# Side-chain replacements in a minibinder against a Sel1 repeat protein

Target, a Sel1 repeat protein from Enterobacteriaceae: MKYLFLFLLVFTSGAAVATEPGSQYQQQAEAGDRRAQYYLADTWVSSGDYQKAEYWAQKAAAQGDGDALALLAQLKIRNPQQADYPQARQLAEKAVEAGSKSGEIVLARVLVNRQAGATDVAHAITLLQDAARDSESDAAVDAQMLLGLIYASGVHGPEDDVKASEYFKGSSSLSRTAMPNTGPG

Starting binder, 90 residues in four helices: SEESERIMSEFIRLIINVVKEQTKDLPEAEKQKAYINFILRLFFVLFDNIESSVVEELREELKKMNVEQSKEIFKEMKPVFVKLYENLFN

Structure prediction before any mutation:
Amino acid sequence: MKYLFLFLLVFTSGAAVATEPGSQYQQQAEAGDRRAQYYLADTWVSSGDYQKAEYWAQKAAAQGDGDALALLAQLKIRNPQQADYPQARQLAEKAVEAGSKSGEIVLARVLVNRQAGATDVAHAITLLQDAARDSESDAAVDAQMLLGLIYASGVHGPEDDVKASEYFKGSSSLSRTAMPNTGPG
Amino acid sequence: SEESERIMSEFIRLIINVVKEQTKDLPEAEKQKAYINFILRLFFVLFDNIESSVVEELREELKKMNVEQSKEIFKEMKPVFVKLYENLFN
């Protein structure tokens, strides 16, 4: 295993030691600013402190922040061995109702997972196609990667390598203008 | 499982073909950048909530490699991708 250290980077959570992420949002978040609470939570996710991330995301979600609802849903399923799929689904559905594209991504992940109950791959595809229409976002890139994987895997129906390849092309920032962003339907 | 391994082998092959098509007329540095972007996006999609410090360390290690080494990474990481694929759908 020539590249074993890549495994170690990925599977050992770096003890994300001692960065104080999001101090620029701390004052505003403590004052109740909804968007600052979400940004602070997102910063804690990036630092690997999921307890602090959850704390601030819950505050923003209580104020109706759709992206915070999506973040909470992600936290519920980040460890497959301890995932709470029913709660993640509920949170992701609320995130989508609040207009969050990140919520569409998380809901789609729950809808294709058999451990989360009966799957709804057609609904997942619809959500991902909508998220993919926001051509300037990381959500659009992630949605196209997931669509490519869904069609390559055949969880929707027969495996479709042509559609999978087209979505993979769309997930590259190099081909955004050369490739349709709309789902095939 | 054996089916998951087959699907992941096909998935890796499709991605490699996509990168080859998109970068066929570009310098080697741009080909490498495209492979790095796909490797990282695959990790992000499959892992969900990967720490940004891990992503940056992984990016810096991948930058030290050439195009052929990046293709070899897909082979060596395949067992990881199979497991993450199974977590996504199973």

The site was mostly helical. Binder helices 1 and 2 covered a hydrophobic target patch at M145, L149 and F168, bordered by E159, D161 and K169. The loop after helix 2 lay near target Q74, R78 and R109, while helices 3 and 4 met the target's nonpolar N-terminal segment. All structures and binding outcomes described here were computed, not measured.

## V18→L

Binder V18, in helix 1, rested against target S165, F168 and K169. With V18→L, the candidate was predicted to be a far looser binder than the starting design, which remained the running best. The complex could not be modelled reliably, so no new contacts could be assigned. Leucine reaches farther than valine and may have overfilled a snug space.

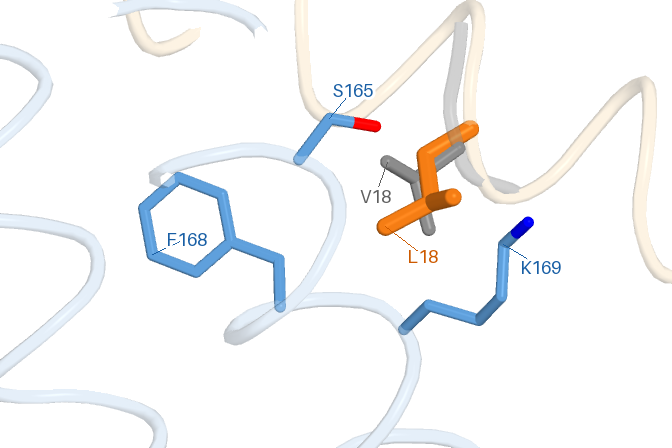
V18→L with target S165, F168 and K169, showing the old side chain in gray, the new one in orange and target residues in blue. In every panel, a dashed line is a polar contact in that particular model; a bond that most other predictions lack is treated as absent in the text.

## D48→P

Binder D48, in the loop after helix 2, formed a salt bridge with target R109. D48→P was flagged for a large predicted affinity gain and became the running best. Proline lay against both Q74 and R109 of the target, and binder R41 gained contact with target M145. The ring may have held the loop in a suitable shape, which together with the packing could outweigh the lost charge pair.

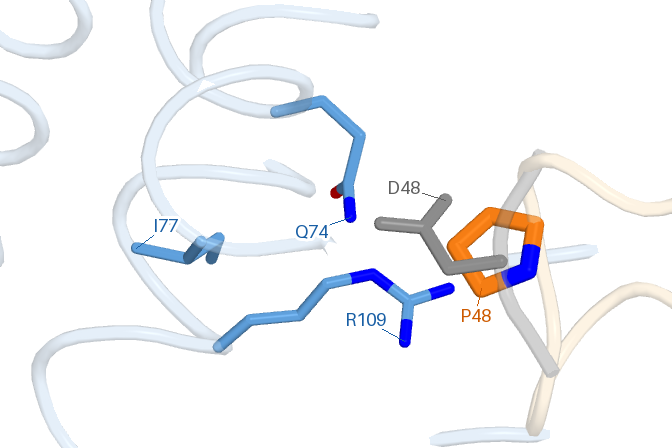
D48→P with target Q74, I77 and R109.

## K33→Y/P48→T/N90→S

Binder K33, in helix 2, had no stable target partner, P48 touched target Q74 and R109, and terminal N90 hydrogen-bonded to target R114 and Q115. Put simply, the replacements were predicted to make the binder stick far less tightly, and they were dropped.

Y33 only grazed target R176. T48 kept target Q74 but lost R109, and S90 bonded only to target Q115. Binder S52 also lost its backbone-to-backbone hydrogen bond with target S46. A loop loosened by removing proline would fit, although no replacement was isolated.

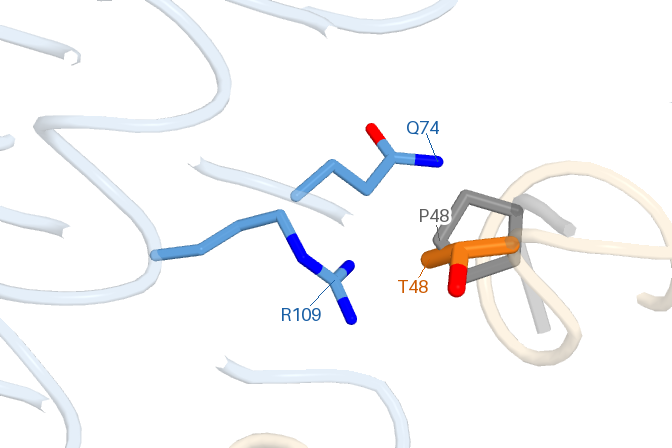
P48→T with target Q74 and R109.

## F38→M

Binder F38, in helix 2, contacted target M145, F168 and S172. Under F38→M, the modelled interaction was essentially unaffected, and the running best stood. Methionine lost target F168 but retained the other two contacts, suggesting that a flexible nonpolar chain could stand in for the ring.

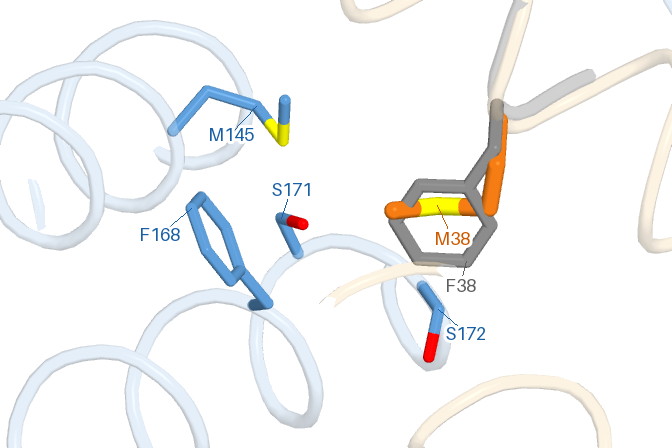
F38→M with target M145, F168, S171 and S172.

## S52→T/N90→K

Binder S52, in helix 3, hydrogen-bonded to the backbone of target S46, while N90 bonded to target R114 and Q115. The candidate was expected to keep the affinity of the running best and was not adopted. Threonine, which also carries a hydroxyl, preserved the bonds to target S46. K90 only brushed target N113, R114 and Q115, so the terminal hydrogen bonds probably contributed little.

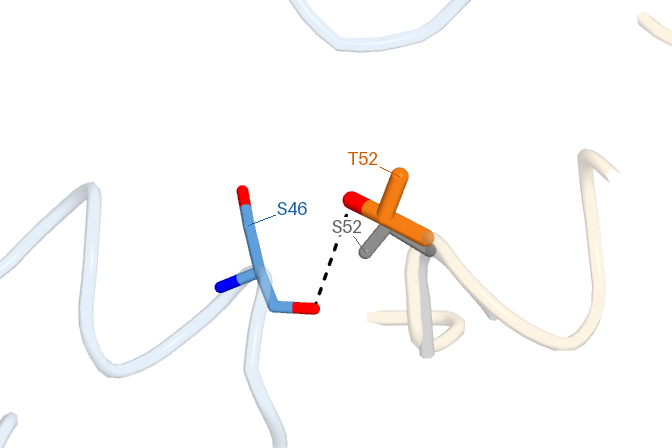
S52→T with target S46.

## I7→E/L58→M/E61→F

Binder I7, in helix 1, touched target S153, while L58 and E61, in helix 3, both met target L6. When the three replacements were applied, predicted binding went down, and none was kept. E7 sat near the like charge of target E159, M58 moved to target F7, and F61 stayed on target L6. Repulsion at the acidic border was a plausible cause, though the other replacements could have contributed.

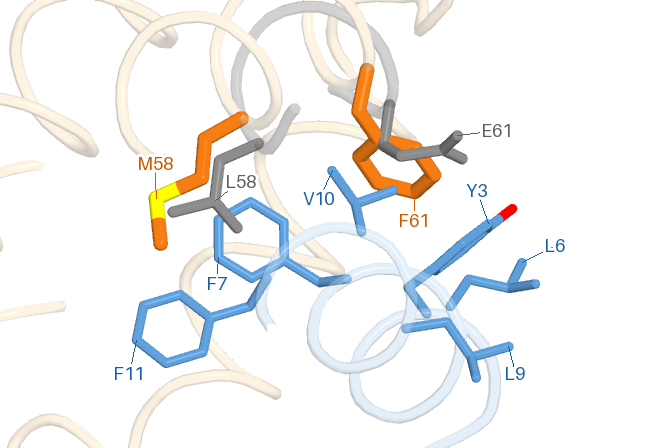
L58→M/E61→F with target Y3, L6, F7, L9, V10 and F11.

## E10→K/F44→T

Binder E10, in helix 1, lay near the similarly charged target D161, and F44, in helix 2, skimmed target R109 and D142. The resulting candidate was predicted to be a tighter binder and became the running best.

K10 formed salt bridges with target E159 and D161 and a hydrogen bond to the backbone of target A152. T44 had no lasting target contact. Turning repulsion into attraction was the likeliest explanation, but neither replacement was tested alone.

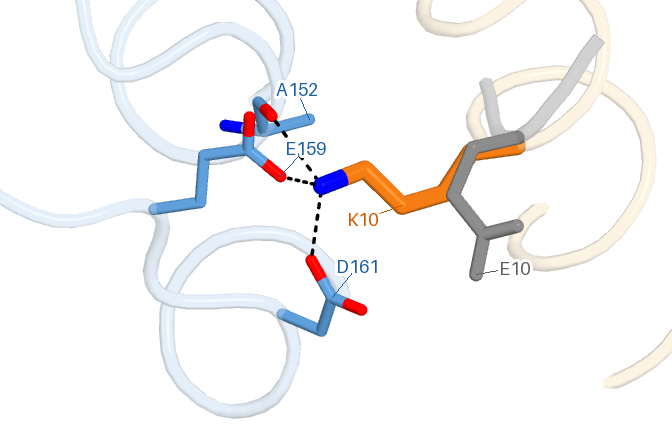
E10→K with target A152, E159 and D161.

## R6→M/E61→K

Binder R6, in helix 1, formed a salt bridge with target E159, and E61 touched target L6. The prediction flagged no appreciable affinity change, and the pair was set aside. M6 made no consistent contact, K61 met target F5, and binder E72 gained a salt bridge with target K2. The bridge from R6 may have been dispensable with binder K10 nearby, or the changes may have offset each other.

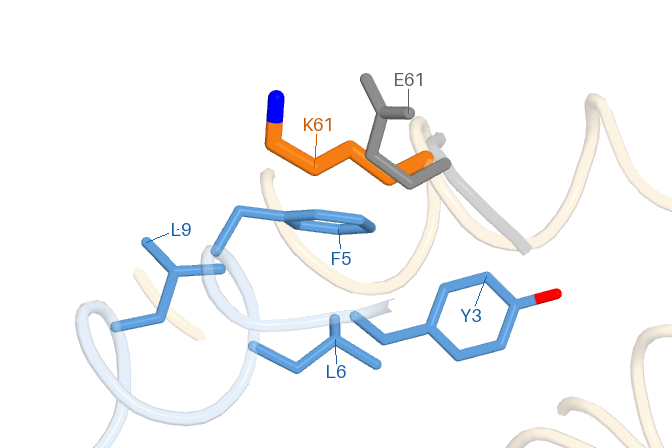
E61→K with target Y3, F5, L6 and L9.

## F47→D

Binder F47, in the loop after helix 2, leaned on target V10. In short, F47→D was predicted to leave the binder sticking much as before, and the running best was unchanged. Aspartate found no stable partner, while binder E72 paired with target K2. The aromatic contact appeared to be expendable.

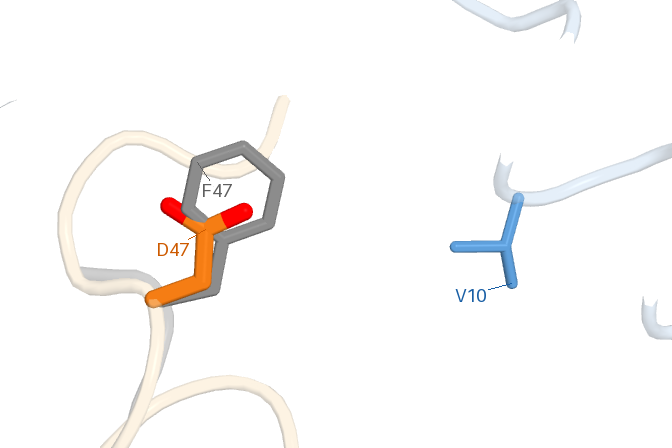
F47→D with target V10.

## E51→P/Y85→F

Binder loop residue E51 touched target S47 and G48, and Y85, in helix 4, touched target S153. Under this pair, the computed interaction was about the same, and neither was retained. P51 kept target G48 and F85 kept target S153, although binder L42 lost target M145. Neither the glutamate charge nor the tyrosine hydroxyl seemed essential.

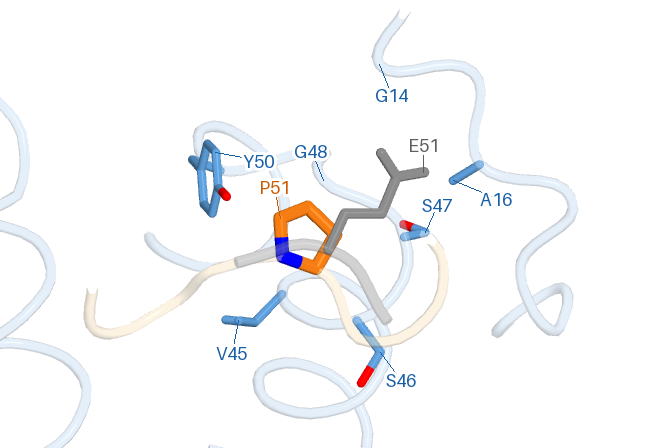
E51→P with target residues including S46, S47, G48 and Y50.

## N49→D/E51→L

Binder loop residue N49 contacted target V45 and R78 and made a backbone hydrogen bond to target Y50, while E51 lay on target S47 and G48. The candidate was predicted to match the running best in affinity and was not carried forward. D49 retained only target R78, and L51 shifted to target G14. This part of the loop apparently tolerated several arrangements.

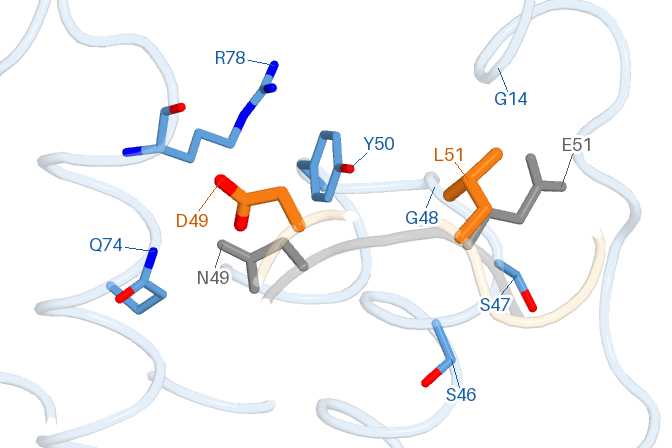
N49→D/E51→L with target G14, S47, G48, Y50 and R78.

## L14→F/E21→L/S52→E

In binder helix 1, L14 touched target D161 and F168, and E21 formed a salt bridge with target K169. Binder S52 hydrogen-bonded to target S46. With all three replaced, modelled binding fell, and the candidate was discarded.

F14 exchanged target F168 for A164, L21 lost the salt bridge, and E52 lost the side-chain hydrogen bond while keeping the backbone one. Binder V18 also parted from target S165. The larger ring may have disturbed helix 1 packing, but its effect could not be separated from the polar losses.

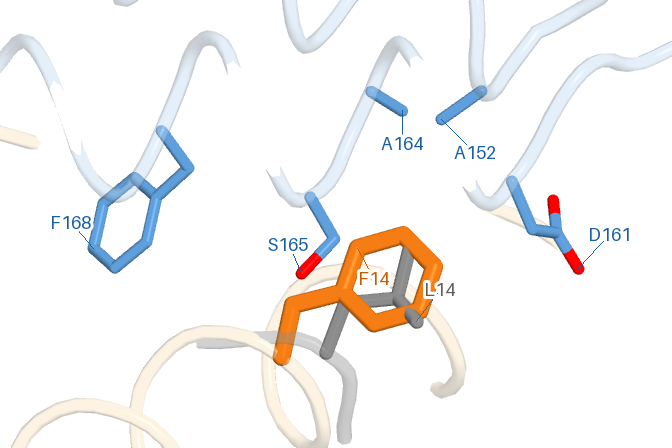
L14→F with target A152, D161, A164, S165 and F168.

## E21→V/I73→K/L84→I

Binder E21 paired with target K169. In helix 4, I73 touched target Y3, and L84 had no regular partner. The triple replacement gave a binder predicted to be about as tight as the running best, which stayed in place. V21 lost the bridge, K73 grazed target M1 and K2, and I84 just reached target F11. The bridge therefore seemed a minor contributor, and an unlikely sole cause of the preceding candidate's loss.

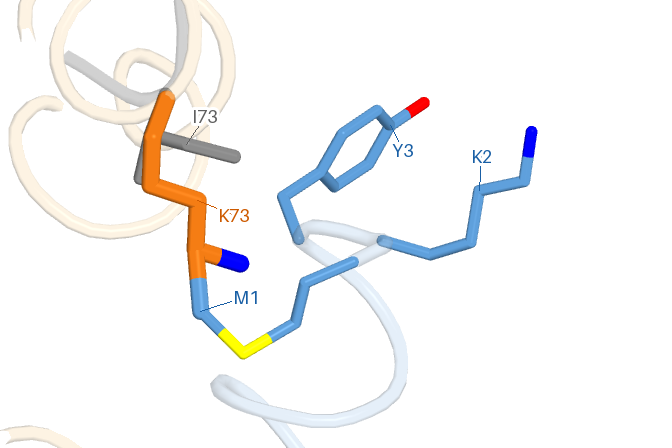
I73→K with target M1, K2 and Y3.

## L58→D

In the running best, binder L58 lay against target F7. L58→D was flagged for a predicted affinity loss and was rejected. Aspartate contacted target F5 instead. A carboxylate beside this nonpolar segment probably gave up favourable hydration without gaining a charged partner, while also removing leucine's hydrophobic packing.

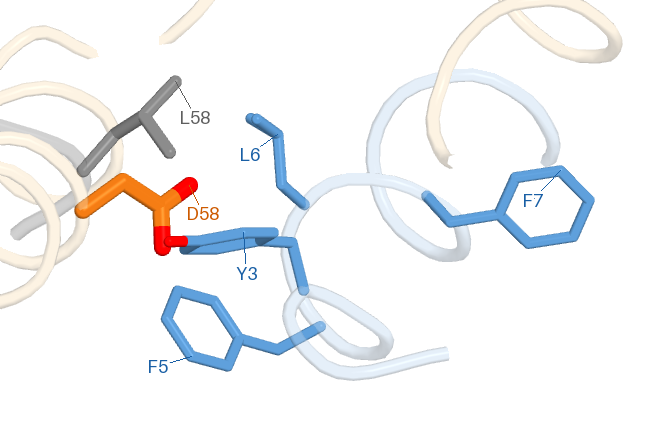
L58→D with target Y3, F5, L6 and F7.

## E51→L

Binder E51, next to target S47 and G48, was now replaced alone. Put simply, the binder was expected to stick about as tightly as before, and glutamate was kept. Leucine reached target A16, and a few contacts elsewhere were traded. As with proline, the result suggested little side-chain preference at this position.

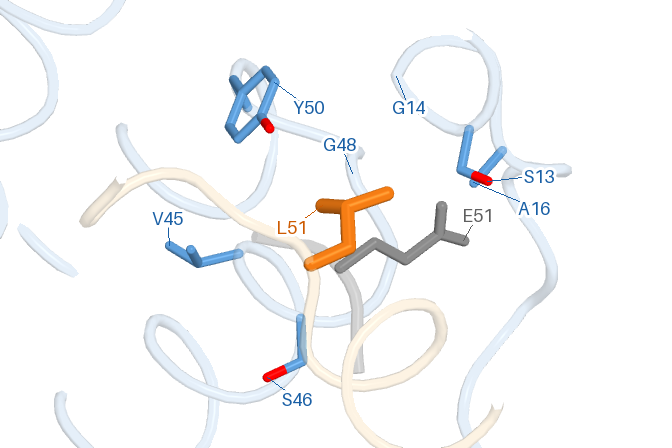
E51→L with target residues including S13, G14, A16 and G48.

## F11→I/F43→L/F47→D

Binder F11, in helix 1, sat on target M145, L149 and F168. Binder F43, in helix 2, touched target F7 and V10, and F47 also met V10. Under these replacements, the predicted interaction was favoured, and the candidate became the running best.

I11 contacted target L149, A152 and F168, L43 kept target V10, and D47 had no persistent partner. Binder R41 reached target S171, and binder N49 gained a hydrogen bond to target Q74. Smaller nonpolar side chains may have let the helices settle better. Since F47→D alone had been neutral, the gain probably involved one or both of the other replacements.

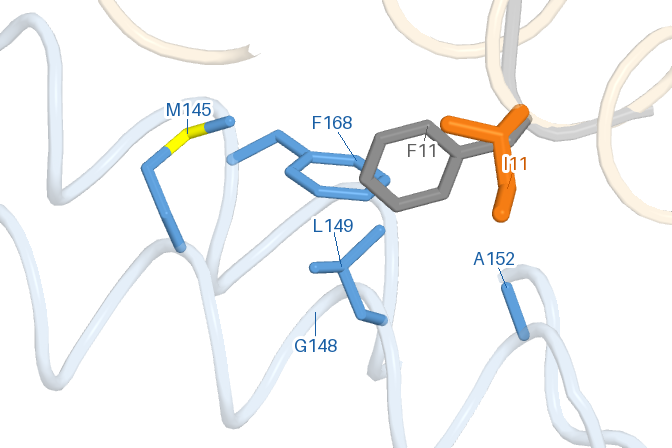
F11→I with target M145, G148, L149, A152 and F168.

## Q22→N

Binder Q22, in helix 1, hydrogen-bonded to target S172 and the backbone of target K169. The Q22→N candidate was computed to keep about the same affinity and was not adopted. The shorter amide still touched target K169 but made neither bond, and binder E21 lost its salt bridge. These polar contacts probably added little net stability.

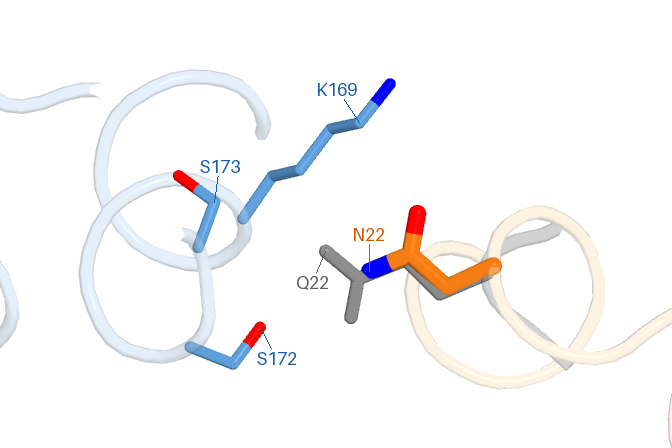
Q22→N with target K169, S172 and S173.

## E10→K/F11→I/F43→L/F44→T/F47→D/D48→P

The overall best design carried these six replacements and was predicted to bind far better than the start, with a confidently modelled interface.

Final sequence: SEESERIMSKIIRLIINVVKEQTKDLPEAEKQKAYINFILRLLTVLDPNIESSVVEELREELKKMNVEQSKEIFKEMKPVFVKLYENLFN

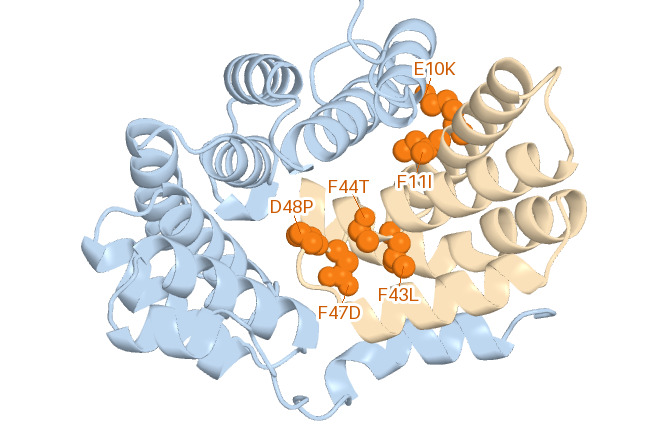
The final complex, with the target in pale blue, the binder in pale orange and side chains that differ from the start as orange spheres.

## What the predictions favoured

The predictions favoured closely fitted nonpolar side chains over target M145, L149 and F168, supplied by binder I11, L14, I15, V18, F38, L42 and V45. Valine was strongly preferred to leucine at binder position 18, whereas position 38 accepted methionine. Isoleucine at 11 and leucine at 43 were favoured as part of one combination. Binder L88 and F89 extended the packing toward target V112 but were never varied.

Beyond that patch, the preferred binder had proline at 48 against target Q74 and R109, and leucine at 58 against the target's N-terminal helix. It also had lysine at 10 facing target E159 and D161, though this was evaluated only alongside F44→T. Binder positions 22, 47 and 51 were permissive.

The clearest things to avoid were added bulk at binder position 18 and a negative charge at 58. Combined replacements also argued, less directly, against acidic residues at 7 or 10, an aromatic ring at 14, and exchanging the proline at 48 for threonine.